# A minibinder and its interface with a carrier domain

The target was Carrier domain-containing protein.

Target sequence: MSIAPDTRGARRAGPVDRPSPRGTAPDLELWLTGRVAFHLRRTADEIDPDTPLADYGIDSVAAISICGEIEETYRMAVSPTIAYDFPTVHAIASHVAERLADRAAGREDPS

Starting minibinder: SMVDTLRRKVKKVLKKGKAEVKKKFPGNKDLLQKLQDIIDEVSKINDMEVMVKYVFFNIKDIVRNDDLAPEAVQILKQVMDGVIGVVAEMRQ

Co-folded model of the target and the binder:
């Protein structure tokens, strides 16, 4: 039973000074639900993560704002069409979580 | 090239939106000039993602920062939807 020896991280790449973004699909789904609710002037409990965003009347300005919020929060470049390519909160959260998992596994732009 | 095709189609959508603004809001010279400035800058952009982000963020800023009539805002949102449609078509 050996403990994770992540002391190699004592080296560099020290974590950014900001809180680490939450990267699991459930955490992303919760966060994104709040952002969608904010842009729609609704409460988070009114947003079903499996309902297409277009059904809530989300517009292009809100959609591109969510793109920018994802980029800033999770430090990744995303397509400006992400909310159209993945048209539910669940789909966006799953997509971003998969990209974060790939980054953590060293399969996406970590070196 | 695909960048040239995207540029032509994006400019067509922008020009159509500008023409609609000119028809319905001919006195809003500032908005007409801002749209022309976007069209002119798109002509210089040689990266597909940079081009689309440039259009989206500049139009978003106009919608959020300018005090536009609701119908002018709707025209601008339709331009963004048209650009999204071009991108989707080109991805197949």
């Amino acid at each position: 039973m050996s403990i994770a020896p992540d002391t190699r991280g004592a080296r560099r790449a020290g974590p950014v000074d900001r809180p680490s973004p939450r990267g699991t699909a459930p955490d992303l789904e919760l966060w994104l639900t709040g952002r969608v609710a904010f842009h729609l002037r609704r409460t988070a409990d009114e947003i079903d993560p499996d309902t297409p965003l277009a059904d809530y009347g989300i517009d292009s300005v809100a959609a591109i704002s969510i793109c920018g919020e994802i980029e800033e929060t999770y430090r990744m470049a995303v397509s400006p069409t992400i909310a159209y390519d993945f048209p539910t909160v669940h789909a966006i959260a799953s997509h971003v979580a998969e990209r974060l998992a790939d980054r953590a596994a060293g399969r996406e732009d970590p070196s | 090239s695909m960048v040239d095709t995207l540029r032509r189609k994006v400019k067509k959508v922008l020009k159509k939106g500008k023409a609609e603004v000119k028809k319905k809001f001919p006195g809003n010279k500032d908005l007409l000039q801002k749209l022309q400035d976007i069209i002119d800058e798109v002509s210089k952009i040689n990266d597909m993602e940079v081009m689309v982000k440039y259009v989206f963020f500049n139009i978003k800023d106009i919608v959020r920062n300018d005090d536009l009539a609701p119908e002018a805002v709707q025209i601008l949102k339709q331009v963004m939807d048209g650009v999204i449609g071009v991108v989707a078509e080109m991805r197949q």

All structures were computer models, and every effect on binding was predicted from them rather than measured.

## Helix 4 and the neighboring face of helix 3

Round 1 put leucine in place of Ala88, on binder helix 4, and the design ranked far higher. Alanine had made no consistent contact, whereas leucine brushed target Tyr84 and Asp85, and binder Ile84 gained packing against target Ser60. The longer side chain may have improved the fit, though such light contacts hardly explained so large a gain. This variant became the working design, the basis for further swaps and comparisons until another outranked it.

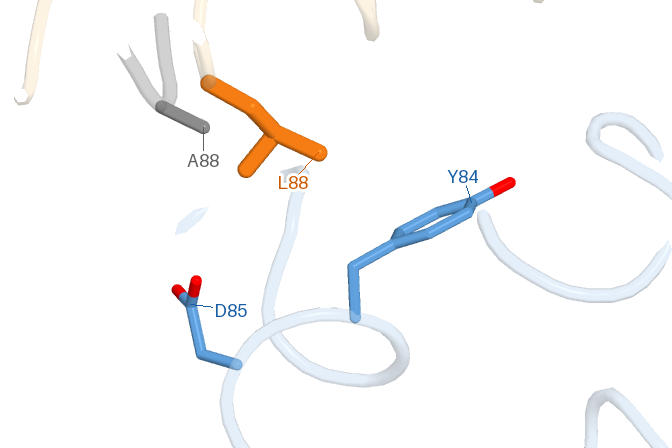
Leucine (new, orange) in place of binder Ala88 (old, gray), beside target Tyr84 and Asp85 (blue). Only one of the repeated predictions is pictured each time, with dashes for its possible hydrogen bonds; the text goes by what most predictions agree on, which may be fewer bonds.

Round 2 combined leucine in place of Lys60, on helix 3, with valine in place of Ile84, on helix 4. The rank was essentially unchanged, and neither swap was kept. Leu60 held on to target Ser65 and exchanged target Ile64 for Val61, which binder Val63 no longer packed against. The shorter Val84 kept target Tyr84 but lost Ser60.

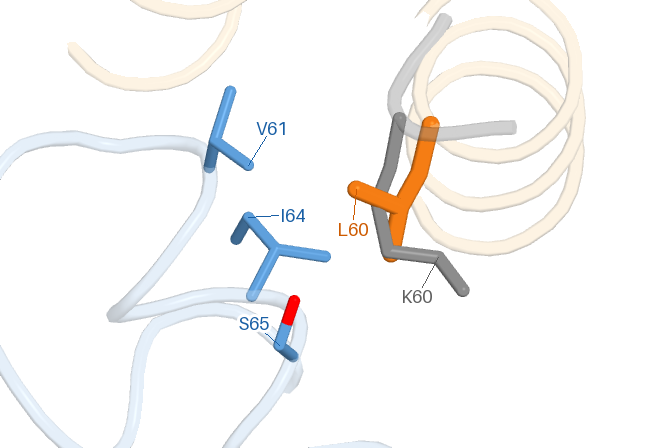
Leucine in place of binder Lys60, with target Val61, Ile64 and Ser65.

## The length of helix 3

With glycine in place of Lys53 in round 3, predicted affinity was lower. The lysine had formed a salt bridge with target Glu71, hydrogen-bonded to the backbone of target Val78 and rested against target Pro80. Glycine only grazed that proline. The site appeared to suit lysine's combination of a long hydrocarbon stem and a charged, hydrogen-bonding tip.

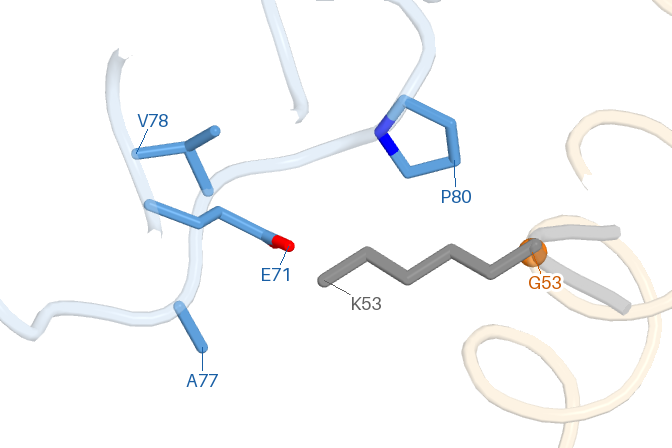
Glycine in place of binder Lys53, with target Glu71, Val78 and Pro80.

Round 4 introduced serine in place of Phe57 and aspartate in place of Leu88, and ranked far lower. Phe57 had lain against target Ile64 and Gly68, but the variant could not be placed reliably on the target. Removing the ring or bringing a negative charge near target Asp85 could each have contributed.

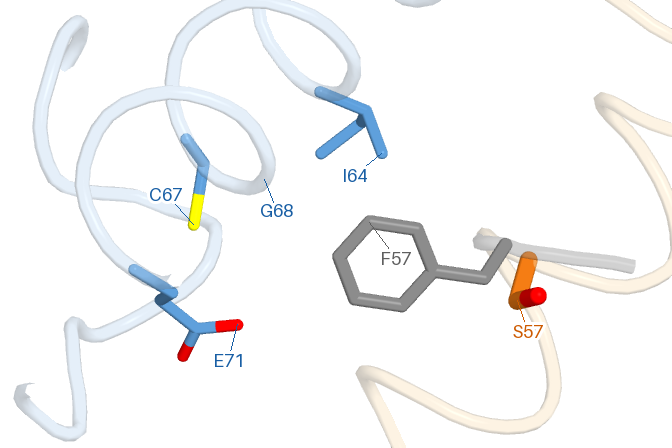
Serine in place of binder Phe57, with target Ile64, Cys67, Gly68 and Glu71.

Methionine in place of Glu49 and tyrosine in place of Lys60 gave a far lower predicted affinity in round 5. Binder position 49 only skimmed a target loop before and after. Tyr60 gave up lysine's contacts with target Ile64 and Ser65 and settled on target Val61, which lost its contact with binder Val63. The rigid ring may have fitted less easily than a flexible chain, although it was not tested alone.

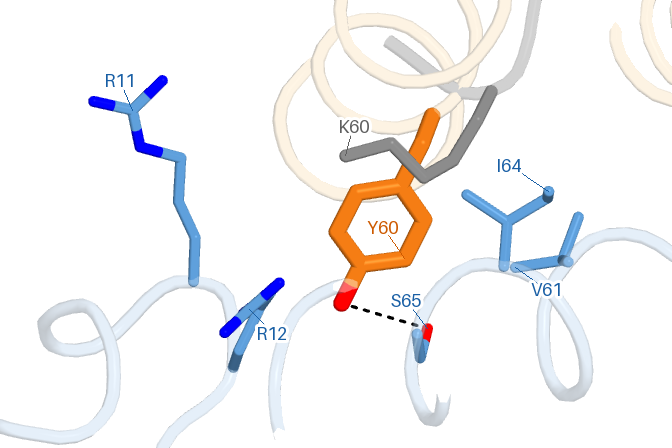
Tyrosine in place of binder Lys60, with target Val61, Ile64 and Ser65.

In round 6, tryptophan in place of both Phe56 and Val63 ranked far lower. Trp56 kept target Ile64 but left target Pro80 for Gly68, while Trp63 stayed on target Val61. Binder Phe57 lost target Ile64 and Gly68, and binder Lys60 also came off that isoleucine. Despite added packing from helix 4, the large rings seemed to crowd out their neighbors.

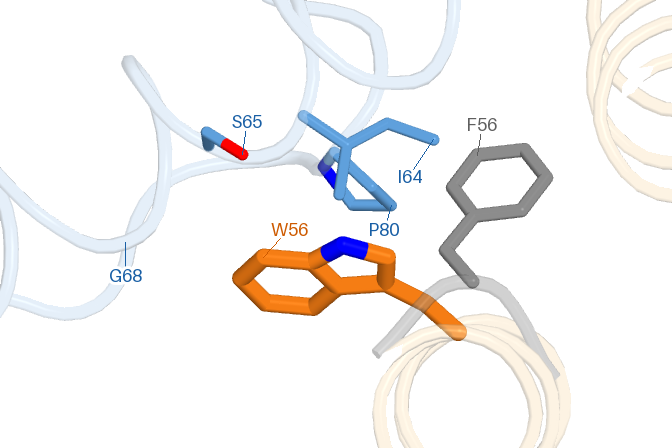
Tryptophan in place of binder Phe56, with target Ile64, Gly68 and Pro80.

## The charged residues around the nonpolar patch

Round 7 placed asparagine in place of Lys77 and serine in place of Met80 on helix 4, and predicted affinity was far lower. Lys77 had paired with target Asp59 and leaned on target Val61, while Met80 had covered target Ser60, Val61 and Ile64. The short polar replacements scarcely reached this surface. A salt bridge and nonpolar packing disappeared together, so their costs could not be separated.

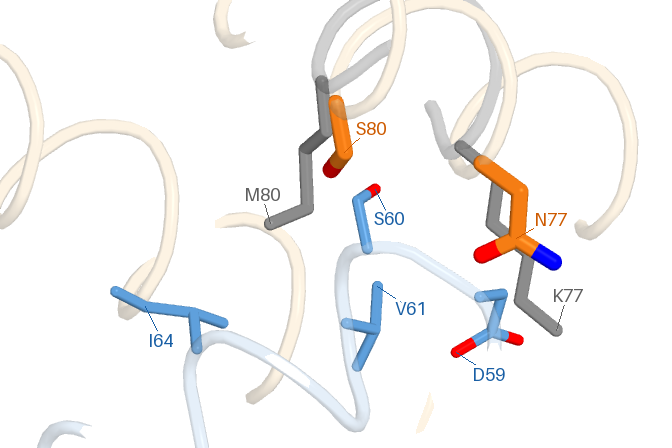
Asparagine and serine in place of binder Lys77 and Met80, with target Asp59, Ser60, Val61 and Ile64.

Phenylalanine in place of Lys53 and serine in place of Arg64, both on helix 3, ranked far lower in round 8. The ring packed against target Cys67 and Pro80 but could supply neither the salt bridge to target Glu71 nor the backbone hydrogen bond. Ser64 lost only arginine's faint contacts with target Val61 and Ser65, making the missing lysine the likelier cause.

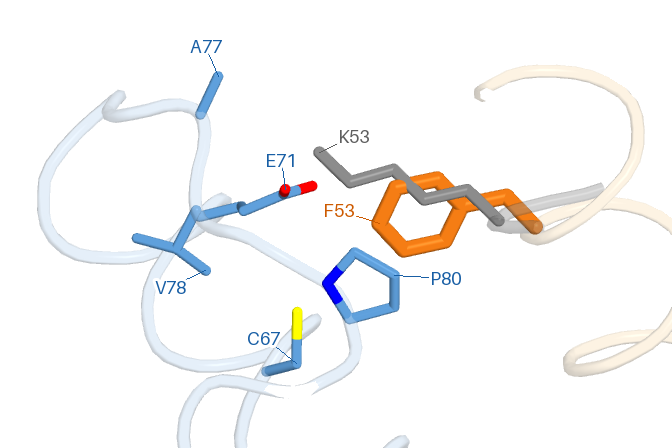
Phenylalanine in place of binder Lys53, with target Cys67, Glu71, Val78 and Pro80.

Round 9, with glutamine in place of Leu88 and glutamate in place of Arg91 on helix 4, ranked lower. Arg91 had hydrogen-bonded to target Ser79 and Thr81 and formed a salt bridge with target Asp85. Glutamate instead set a like charge beside that aspartate. Gln88 only brushed target Tyr84, and binder Ile84 lost target Ser60. The round did not show whether the charge reversal or the loss of leucine was responsible.

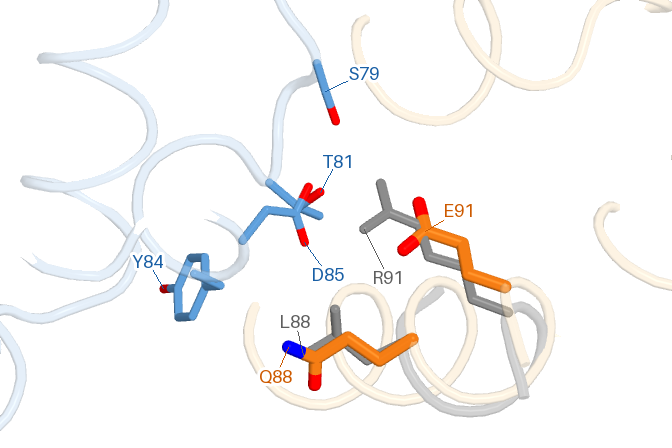
Glutamine and glutamate in place of binder Leu88 and Arg91, with target Ser79, Thr81, Tyr84 and Asp85.

Round 10 paired phenylalanine in place of Lys53 with methionine in place of Phe57. Predicted affinity was far lower. Phe53 lay against target Cys67, Glu71 and Pro80, again without lysine's polar bonds, while Met57 lost target Gly68 and hardly reached target Ile64. Glycine leaves a shallow hollow on a helix, which a flat ring may have covered better than methionine did.

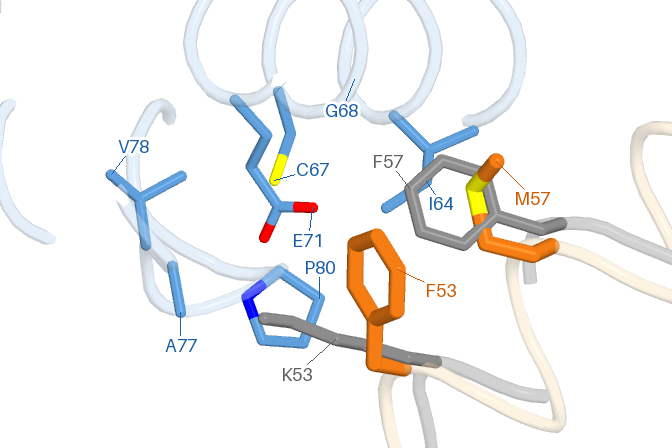
Phenylalanine and methionine in place of binder Lys53 and Phe57, with target Ile64, Cys67, Gly68, Glu71 and Pro80.

Tyrosine in place of Asp81, the only swap in round 11, ranked far lower. From helix 4, the aspartate had hydrogen-bonded to target Ser60. A compact hydrogen-bond acceptor probably suited that spot better than a bulky ring, but the variant gave no dependable model of the complex in which to check.

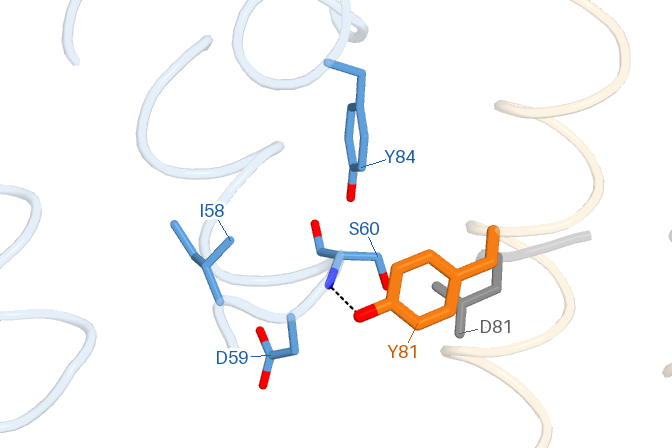
Tyrosine in place of binder Asp81, with target Asp59, Ser60 and Tyr84.

In round 12, alanine in place of Lys60 and glutamine in place of Arg91 left predicted affinity far lower. Alanine lost the packing on target Ile64 and Ser65 and merely grazed target Val61. Glutamine lost the salt bridge and made only glancing contact with target Ser79 and Thr81. Both binder helices gave up contacts, so neither swap could be singled out.

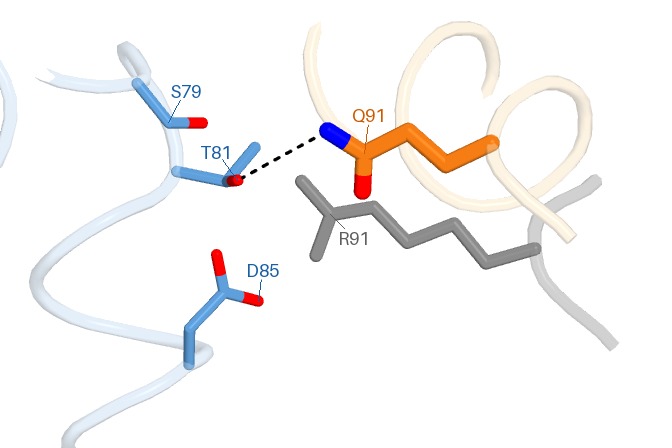
Glutamine in place of binder Arg91, with target Ser79, Thr81 and Asp85.

## The surface between target Val61 and Pro80

Round 13 put threonine in place of Val52 and leucine in place of Arg64, both on helix 3, and the design ranked higher. Threonine, similar in shape to valine, preserved the contact with target Pro80. Leucine packed against target Val61, which arginine had only brushed. That nonpolar pairing was a plausible source of the gain, though it was not isolated. Both swaps joined Leu88 in the working design.

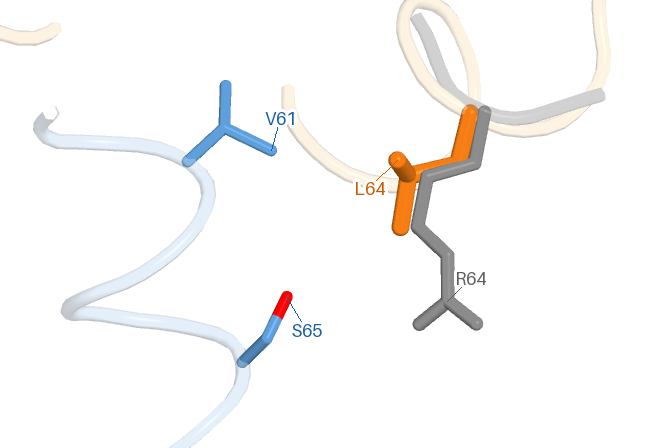
Leucine in place of binder Arg64, with target Val61 and Ser65.

With aspartate in place of Lys60 and methionine in place of Ile84, round 14 ranked lower. Asp60 retained lysine's packing partners and added a hydrogen bond to target Ser65, and Met84 reached target Ile64 as well as Tyr84. However, the binder shifted, and its Leu64 came away from target Val61. The local additions apparently did not make up for the altered overall fit.

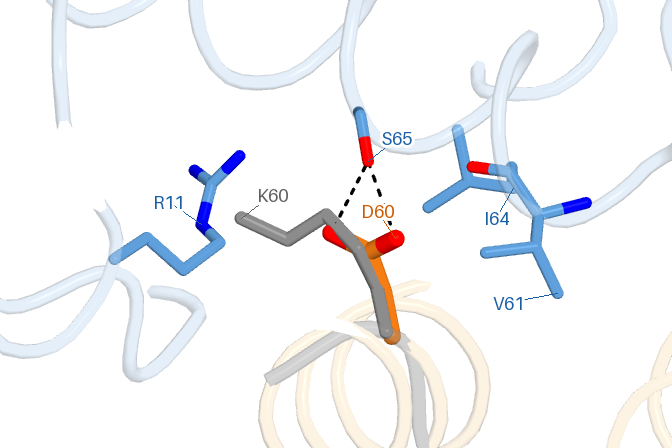
Aspartate in place of binder Lys60 near target Val61, Ile64 and Ser65, with the old binder overlaid on the new pose.

Round 15 tested phenylalanine in place of Glu49 and leucine in place of Phe57, and predicted affinity was lower. Phe49 gained packing on target Val78 and Ser79, and helix 4 added contacts with target Thr81 and Tyr84. Leu57, however, lost target Gly68 and only skimmed target Ile64. As with methionine earlier, the pattern suggested that binder position 57 benefited from a ring.

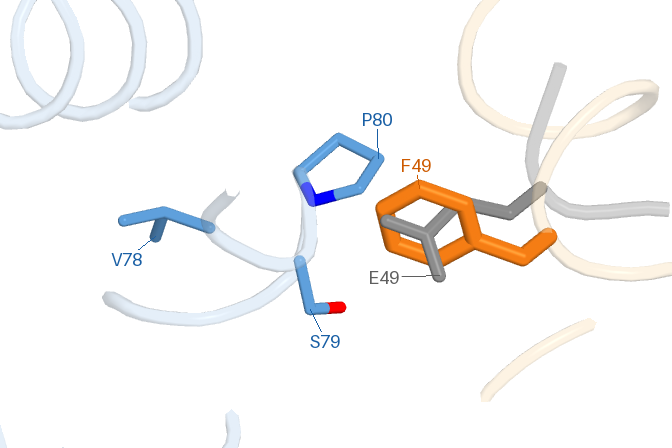
Phenylalanine in place of binder Glu49, with target Val78, Ser79 and Pro80.

Tyrosine in place of Met80 ranked far lower in round 16. Flexible methionine had spanned target Ser60, Val61 and Ile64, whereas the ring kept only the isoleucine. Binder Ile84 gained target Pro80 and Thr81, but on helix 3, Thr52 lost that proline and Lys53 lost its salt bridge and backbone hydrogen bond. Extra bulk on one helix thus seemed to unsettle the other.

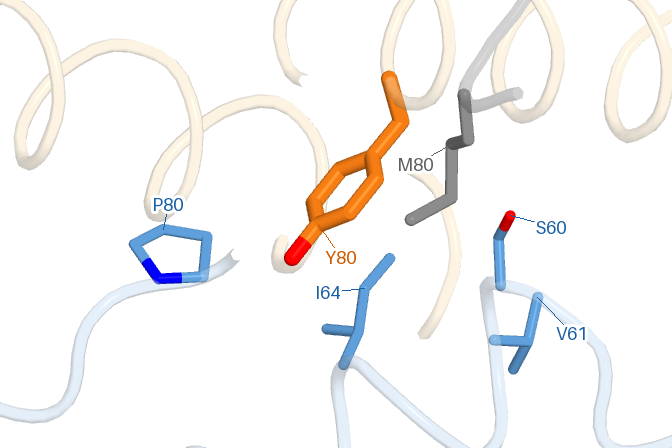
Tyrosine in place of binder Met80, with target Ser60, Val61, Ile64 and Pro80.

Round 17 brought phenylalanine in place of Thr52 and tryptophan in place of Lys53, for a far lower predicted affinity. Phe52 still rested on target Pro80, but Trp53 traded lysine's polar bonds for faint contacts with target Ile64, Cys67 and Glu71. The binder moved and its Phe57 lost target Ile64 and Gly68, perhaps because the adjacent new rings were hard to accommodate.

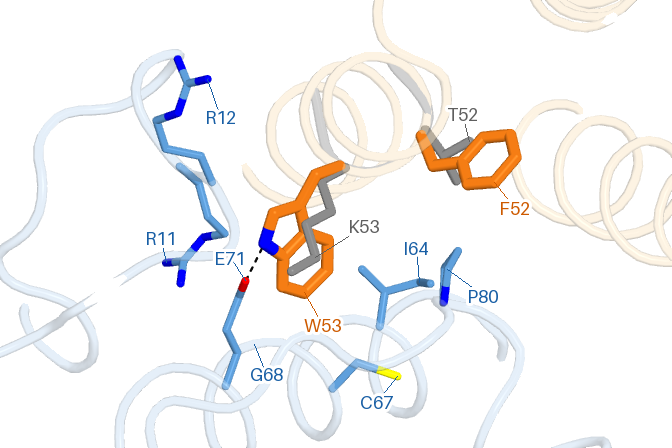
Phenylalanine and tryptophan in place of binder Thr52 and Lys53 near target Ile64, Cys67, Glu71 and Pro80, with the old binder overlaid on the new pose.

## Binder position 56 and the tip of helix 4

In round 18, tyrosine in place of Phe56 and alanine in place of Leu88 ranked far lower. In the working design, Phe56 had packed against target Ile64 and Pro80, and Leu88 against target Thr81. No reliable arrangement emerged for the variant. Undoing the swap from round 1 probably hurt, and a hydroxyl facing nonpolar surface may have added to the cost.

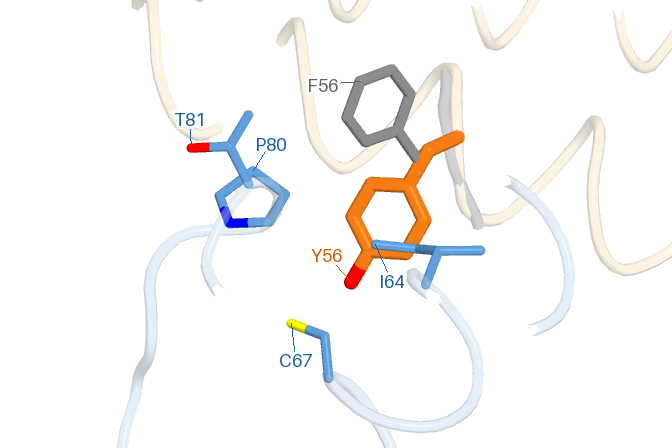
Tyrosine in place of binder Phe56 near target Ile64, Cys67, Pro80 and Thr81, with the variant overlaid on the earlier design's pose.

Round 19 combined leucine in place of Phe56 with glutamate in place of Arg91. Predicted affinity was far higher, and both swaps were kept. Leu56 retained target Ile64 but released Pro80, while binder Phe57, Lys60 and Val87 gained packing on target Cys67, Val61 and Thr81, respectively. The smaller side chain may have let its neighbors settle closer. Glu91 lost arginine's hydrogen bond and salt bridge and faced the like charge of target Asp85, so its contacts did not explain the gain. It had also appeared in the lower-ranked round 9, and may simply have been tolerated here.

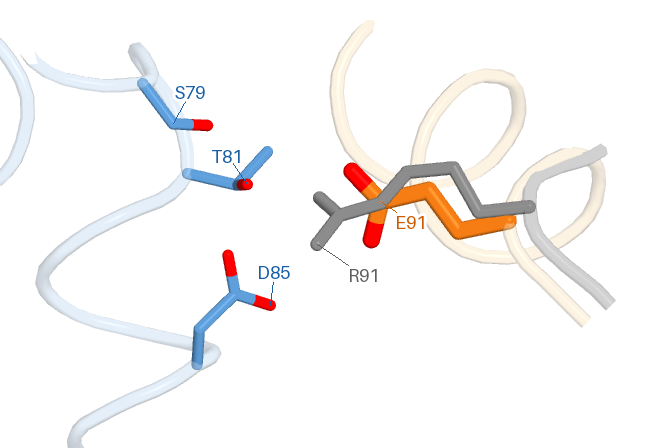
Glutamate in place of binder Arg91, with target Ser79, Thr81 and Asp85.

## The interface as a whole

The design from round 19 was the best overall and ranked far higher than the start, differing from it at Thr52, Leu56, Leu64, Leu88 and Glu91. Its interface was modelled with confidence.

Final minibinder: SMVDTLRRKVKKVLKKGKAEVKKKFPGNKDLLQKLQDIIDEVSKINDMEVMTKYVLFNIKDIVLNDDLAPEAVQILKQVMDGVIGVVLEMEQ

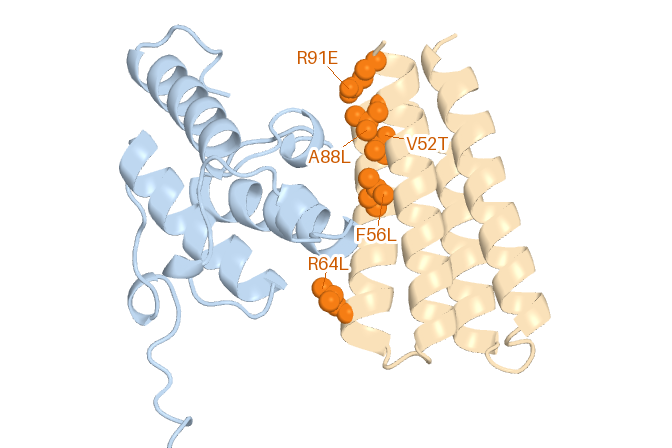
The final complex, with the target pale blue, the binder pale orange and side chains that differ from the start as orange spheres.

The predictions favored a largely nonpolar face on binder helices 3 and 4. Leu56, Phe57 and Met80 gathered around target Ile64, Val63 and Leu64 met target Val61, and Ile84, Val87 and Leu88 covered target Thr81 and Tyr84. Single swaps supported leucine over alanine at binder position 88 and methionine over tyrosine at 80. Paired swaps suggested a small branched residue at 52, leucine at 56 and 64, a phenyl ring at 57, and lysine or leucine at 60.

Around that face, the predictions favored specific polar partners: binder Lys53 for target Glu71 and the Val78 backbone, binder Asp81 for target Ser60, and probably binder Lys77 for target Asp59. The salt bridge to target Asp85 was dispensable, at least alongside binder Leu56. The changes to avoid were cutting the main contact residues back to short side chains and introducing new or larger aromatic rings. Every variant with such a ring ranked lower, even when it made new contacts.